User: A tyrosine sits between another tyrosine and a phenylalanine on a helix of my target, a Roadblock/LAMTOR2 domain-containing protein from Verrucomicrobiae.

Target: MNPQILSSSLAALRHTGSVFGVLLTKGREVLHQDTALPDDRLAELVANLDDIAYYFEQEKRRPDQISFGYDGGNLLLFLRGDLRLLLLHHQVDEVDDLAAAATGFLKDHAMSALVEQWALERSSA

Starting nanobody: QVQLVESGGGLVQAGGTLKLSCAASGSISGIFVMAWYRQAPGKQRELVASIFRGGAIIYADSVKGRFTISKDNAENTLYLRMNSLKPEDTAVYYCKADSRDGGRYYGYWGQGTQVTVSS

The two are predicted to dock like this:
Amino acid sequence: MNPQILSSSLAALRHTGSVFGVLLTKGREVLHQDTALPDDRLAELVANLDDIAYYFEQEKRRPDQISFGYDGGNLLLFLRGDLRLLLLHHQVDEVDDLAAAATGFLKDHAMSALVEQWALERSSA
Amino acid sequence: QVQLVESGGGLVQAGGTLKLSCAASGSISGIFVMAWYRQAPGKQRELVASIFRGGAIIYADSVKGRFTISKDNAENTLYLRMNSLKPEDTAVYYCKADSRDGGRYYGYWGQGTQVTVSS
């Protein structure tokens, strides 16, 4: 799978609806980010995603996606094993449309294989 | 160590309102989420609502729109305001805090407070 296809698909998510941030991680390793956050704020966000993932694993609920609001907007988080995709967005009524777009991205077997290979290559550095 | 003490449970008629409190003390700086769970007789314990350190809030579908979770950071006290109570809300309500310290995760539970909603 071409890495430019992965980058193009993530950019497409960034321009969907009212999305103003996209973050893709494997555990705490950042695979892609388009959030305009400074490095220290990005590190805090990544740690918070790790805490959220831990929390849901403790709960045996293991949702594929989680939507919640906060003072600065809305978070839509997708959990697939230790892979985490986060969309930051403004308009709460678009969650279903965003989820469809993100799920399409995540269910692409070629995109999933590329992400796994990308993560393994970064881990072996 | 974190200690959690719940209060505010009791008997209330259906349609009524009740406010639960959970005071947290001890090594609280590592807490990244606090939550209310409940357990009805013969049922598994279930999440009611949670609030994360950044302000993110999650509700169980069964309570969304009726219950409000909040936290007073100055008092280190978690609240659950329960409106429009139904007999099916009858349960022991537990406060839980999850903490991260030194790269390890710890869970702490309160003793529980009984909520009984009569028809």

Numbering runs sequentially along each chain. What does the nanobody mutation R100→L do?

Model: All structures and outcomes here are computed, not measured. R100, in CDR3, has no known partners because the starting design cannot be placed reliably. With leucine, predicted affinity falls, and the pose remains too uncertain to say why.

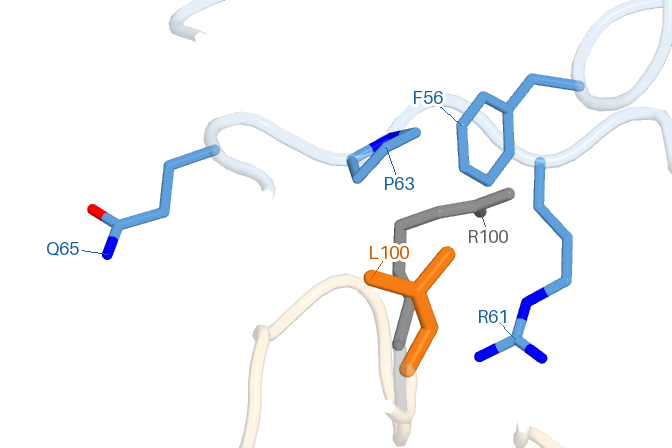
R100→L near target F56, R61, P63 and Q65, with the old binder overlaid on the new pose: old side chain gray, new orange, target blue. Each close-up shows one of several predicted models, with close polar atoms joined by dashes; the text counts only contacts that most of the models share.

User: And K96→R/R100→A, both in CDR3?

Model: Neither original residue has dependable contacts. Predicted affinity falls against the start, again without a trustworthy pose to explain it.

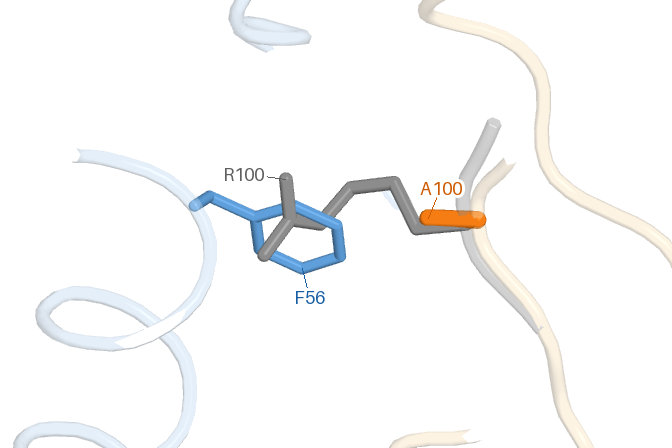
R100→A near target F56, with the old binder overlaid on the new pose.

User: What about S50→I/F52→L in CDR2?

Model: Their partners are equally uncertain. This variant lowers predicted affinity and leaves the placement unresolved, so the start remains the template.

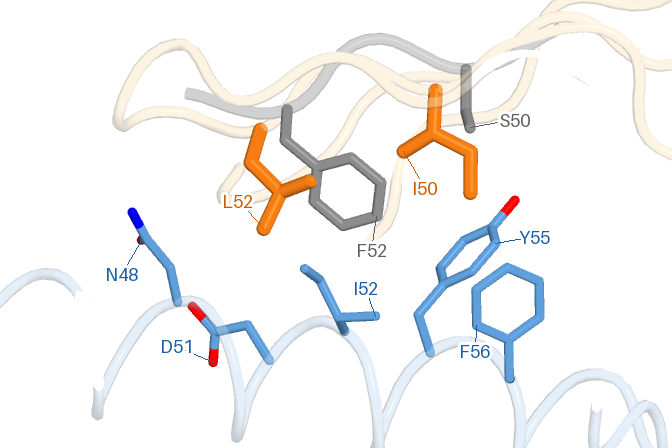
S50→I/F52→L beside target N48, D51, I52, Y55 and F56.

User: F32→Y, in CDR1?

Model: F32 has no established contacts either. Predicted affinity rises sharply, making this variant the template. A credible pose appears, with Y32 against the target helix at D51, Y54 and Y55. The added hydroxyl may suit this mixed acidic and aromatic patch, though no specific hydrogen bond is evident.

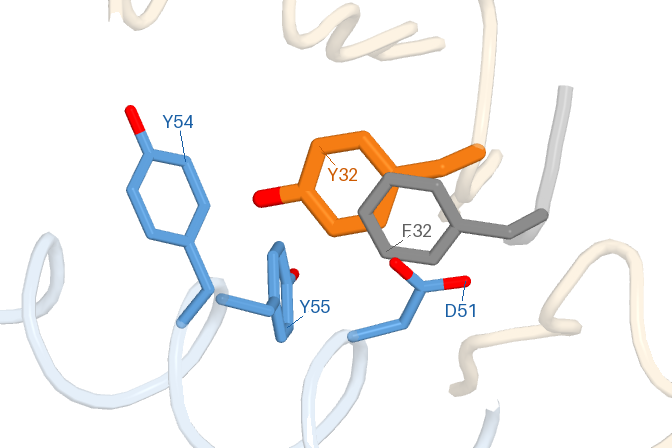
F32→Y beside target D51, Y54 and Y55.

User: Suppose we make Y32→F/Y105→W.

Model: Y32 has those helix contacts, while Y105 in CDR3 leans on target Y54 and Q58. Predicted affinity falls steeply. W105 keeps target Y54 and hydrogen-bonds to D51, but F32 misses Y55, and the binder's F52, I58 and D98 also lose contacts. Removing the hydroxyl is a plausible cause, although tryptophan could contribute.

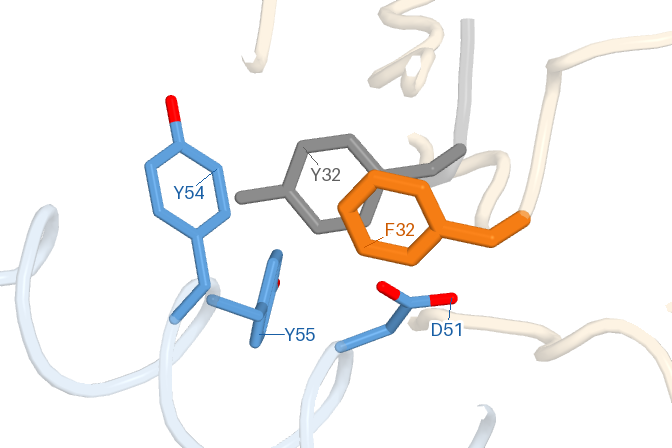
Y32→F beside target D51, Y54 and Y55.

User: How does R104→G/Y106→D fare?

Model: In CDR3, R104 only grazes target Y54, and Y106 has no lasting partner. Predicted affinity rises, and both mutations join the template. Neither new residue holds the target, and the loop even gives up contacts with target Y54 and Y55, so the contacts do not explain the gain.

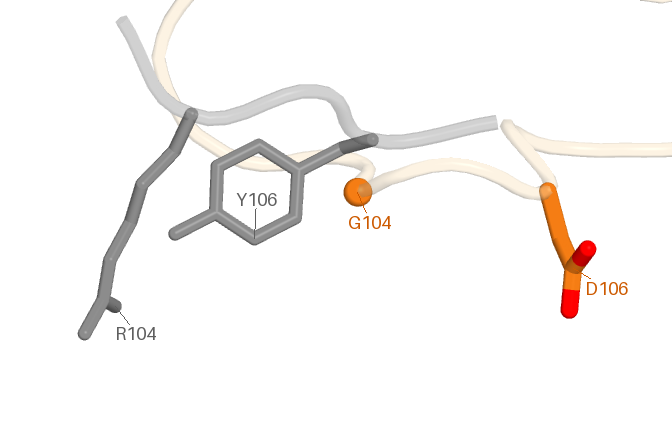
R104→G/Y106→D, with the old binder overlaid on the new pose and no target residue near enough to draw.

User: V33→M?

Model: This CDR1 valine rests against target Y55. With methionine, predicted affinity falls. The same ring is still contacted, so perhaps the longer, more flexible chain costs something without adding a partner.

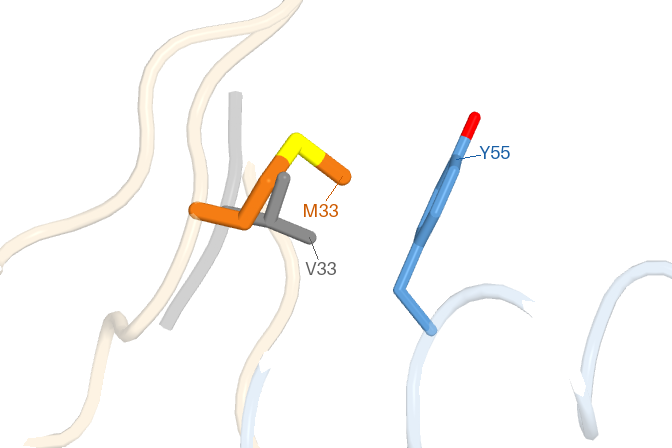
V33→M beside target Y55.

User: What happens with Y32→N/Y105→S?

Model: Y32 lies against target D51, Y54 and Y55, whereas Y105 now makes no consistent contact. The result is a large fall in predicted affinity. N32 merely brushes target D51 and S105 stays free, though binder D98 regains target Y55. Lost aromatic packing at 32 is the likelier cause, but the mutations are not separated.

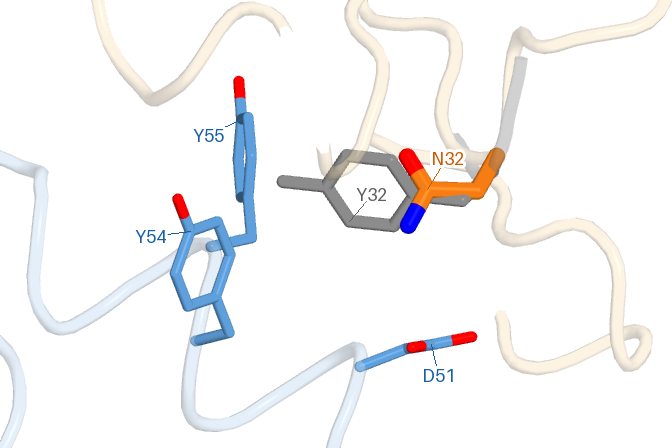
Y32→N beside target D51, Y54 and Y55.

User: And D98→G/G107→P in CDR3?

Model: D98 skims target Y55, and G107 has no regular partner. Predicted affinity rises, so the template takes both. Neither new residue engages the target, but binder A56 now meets target Y70. A reshaped loop or the removal of a negative charge near an acidic surface might help.

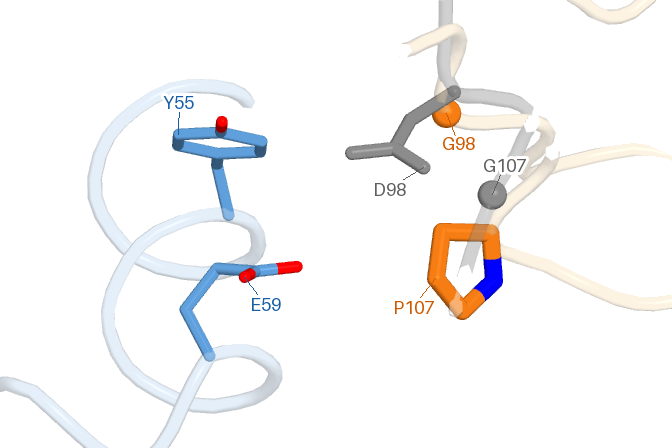
D98→G/G107→P near target Y55 and E59.

User: What about R100→K/P107→A?

Model: In this template, R100 forms salt bridges with target D50 and D51 and lies against Y54, despite the like charge of nearby R28. P107 is free of the target. Here predicted affinity falls. K100 retains only the D51 bridge, A107 stays free, and binder Y105 picks up target Y54. Arginine's broad, flat tip probably spans the acids better, though losing proline may also matter.

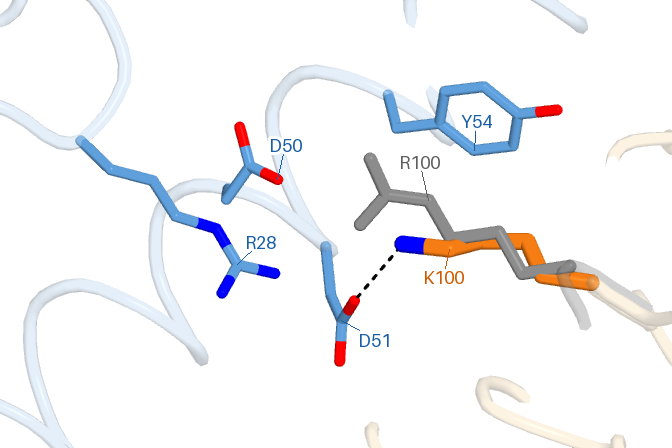
R100→K beside target R28, D50, D51 and Y54.

User: R53→Q, in CDR2?

Model: R53 makes a salt bridge to target D51. Glutamine brings a fall in predicted affinity. It finds no stable partner, and although binder Y105 reaches target Y54, that apparently cannot replace the charge pairing.

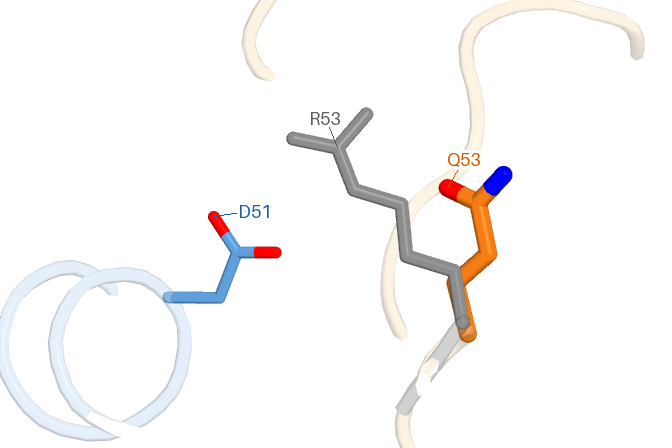
R53→Q beside target D51.

User: How about F52→I/I58→L?

Model: F52 covers target D51, I52 and Y55, while I58 sits against F56 and the strand residues I66 and F68. Predicted affinity falls a long way. The new isoleucine keeps F52's partners, but L58 leaves the strand for target Y55 and F56. Binder S50 and A56 find new contacts, while Y37 loses its hydrogen bond to target Y55, L47 loses F56, and A56 loses Y70. Side-chain shape seems to govern this hydrophobic fit, though either mutation could be responsible.

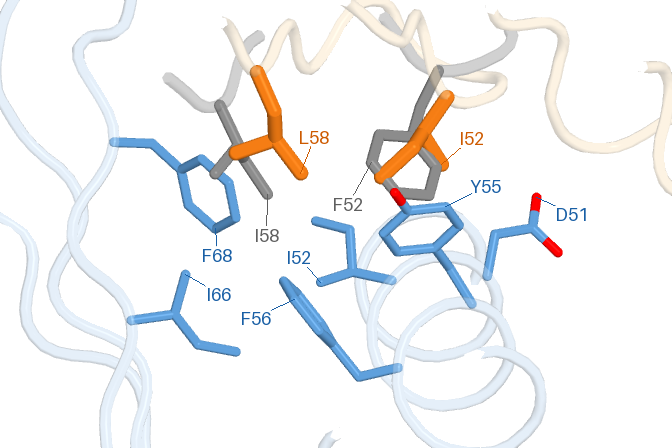
F52→I/I58→L beside target D51, I52, Y55, F56, I66 and F68.

User: R100→I?

Model: Arginine here bridges target D50 and D51 and touches Y54. Predicted affinity falls heavily. Isoleucine keeps only Y54, and contacts with target F56 and Y70 vanish elsewhere, although binder I57 gains a backbone hydrogen bond to target G69. Hydrophobic packing seems a poor substitute for the salt bridges.

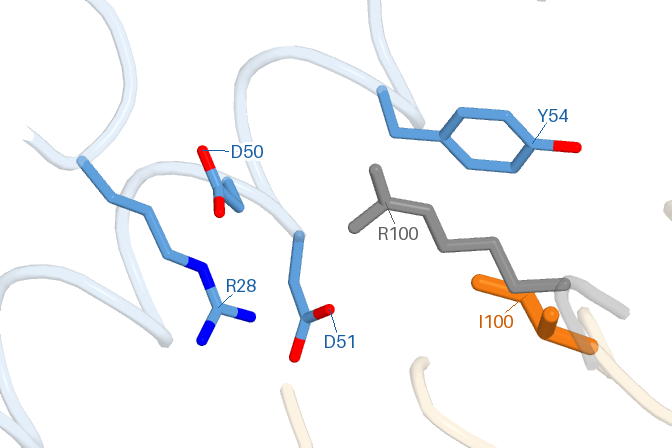
R100→I beside target R28, D50, D51 and Y54.

User: What does P107→Q do?

Model: The proline has no persistent target contact. Predicted affinity is essentially unchanged, and the template keeps P107. Glutamine just grazes target Q58, and its tolerance suggests that proline itself is not essential.

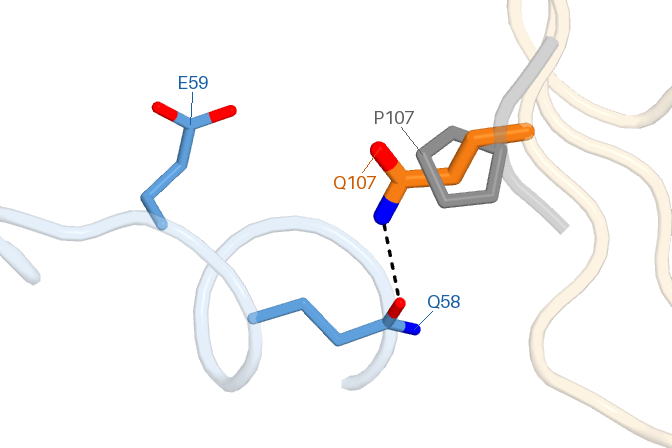
P107→Q near target Q58 and E59.

User: And R53→Y?

Model: This replaces the arginine paired with target D51, and predicted affinity falls. Like glutamine, tyrosine settles on no partner, which points to positive charge mattering more than bulk.

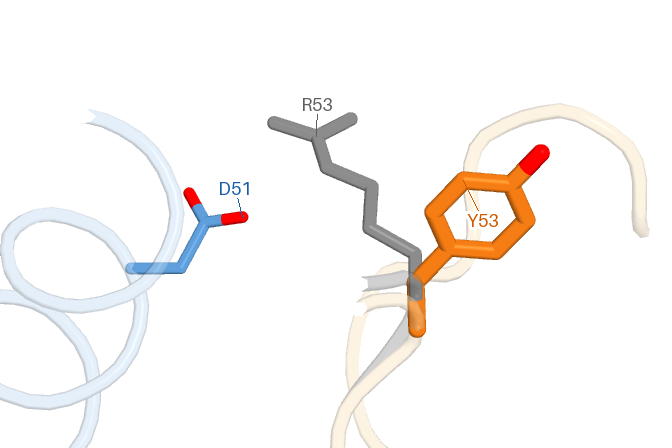
R53→Y beside target D51.

User: Y32→H?

Model: The tyrosine spans target D51, Y54 and Y55. With histidine there is a steep fall in predicted affinity. Only the D51 contact survives, and binder A56 loses target Y70, although Y105 gains a hold on target Y54. The smaller, more polar ring probably cannot cover the target's tyrosines.

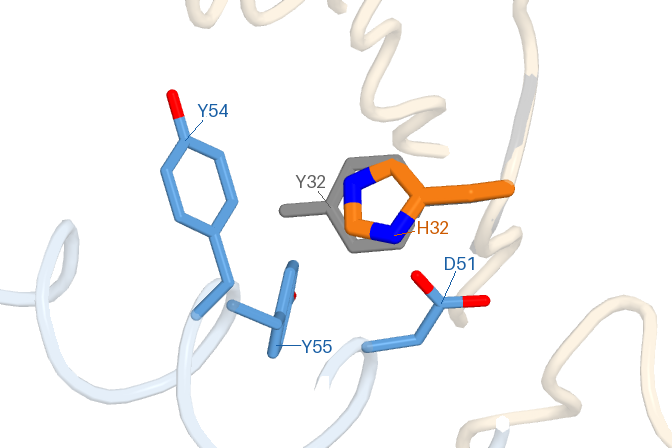
Y32→H beside target D51, Y54 and Y55.

User: What about K96→N/R100→D?

Model: K96 lies along target Y55 and forms a salt bridge with E59, while R100 engages D50, D51 and Y54. Predicted affinity falls sharply. N96 hydrogen-bonds to target Y55 but loses E59, and D100 disengages, although binder F52 and Y105 gain aromatic contacts. Removing positive charges and adding a negative one likely clashes with this acidic helix, but each mutation's share is unknown.

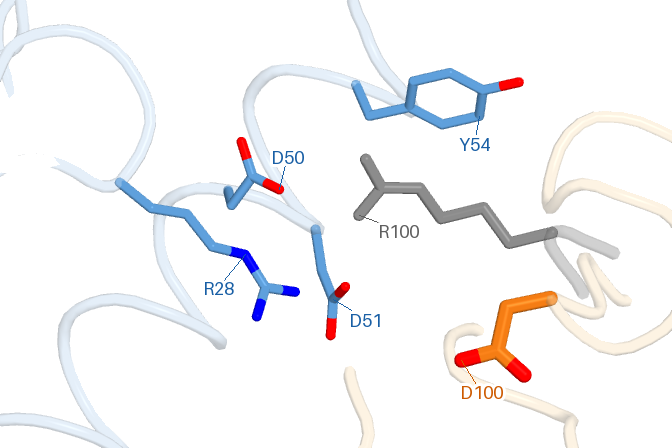
R100→D beside target R28, D50, D51 and Y54.

User: Which design comes out best, and what does this target want?

Model: The best carries F32→Y/D98→G/R104→G/Y106→D/G107→P. Its predicted affinity is far above the start's, with moderate confidence in the modelled interface.

Final nanobody: QVQLVESGGGLVQAGGTLKLSCAASGSISGIYVMAWYRQAPGKQRELVASIFRGGAIIYADSVKGRFTISKDNAENTLYLRMNSLKPEDTAVYYCKAGSRDGGGYDPYWGQGTQVTVSS

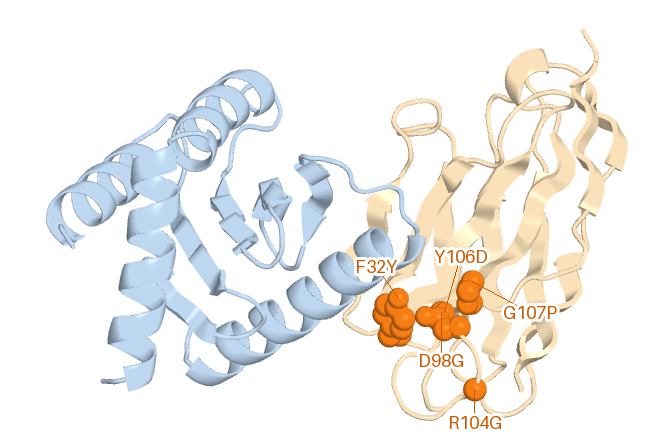
The whole final complex, target pale blue and binder pale orange, with side chains that differ from the start as orange spheres.

The predictions favor surrounding target Y55 with close-fitting side chains: tyrosine at binder position 32, compact valine at 33 and phenylalanine at 52. Framework Y37 adds hydrogen bonds to target Y55 and E59. Binder L47, A56 and I58 cover the hydrophobic patch of target F56, I66, F68 and Y70, though none is tested alone.

They also favor positive charge facing the helix's acids: binder R53 at target D51, R100 at D50 and D51, and K96 at E59. Binder positions 98, 104, 106 and 107 help in pairs without steady contacts, so their chemical needs are less clear.

The predictions argue against smaller or hydroxyl-free residues at 32, methionine at 33, swapping the hydrophobic shapes at 52 and 58 together, and giving up arginine at 53 or 100.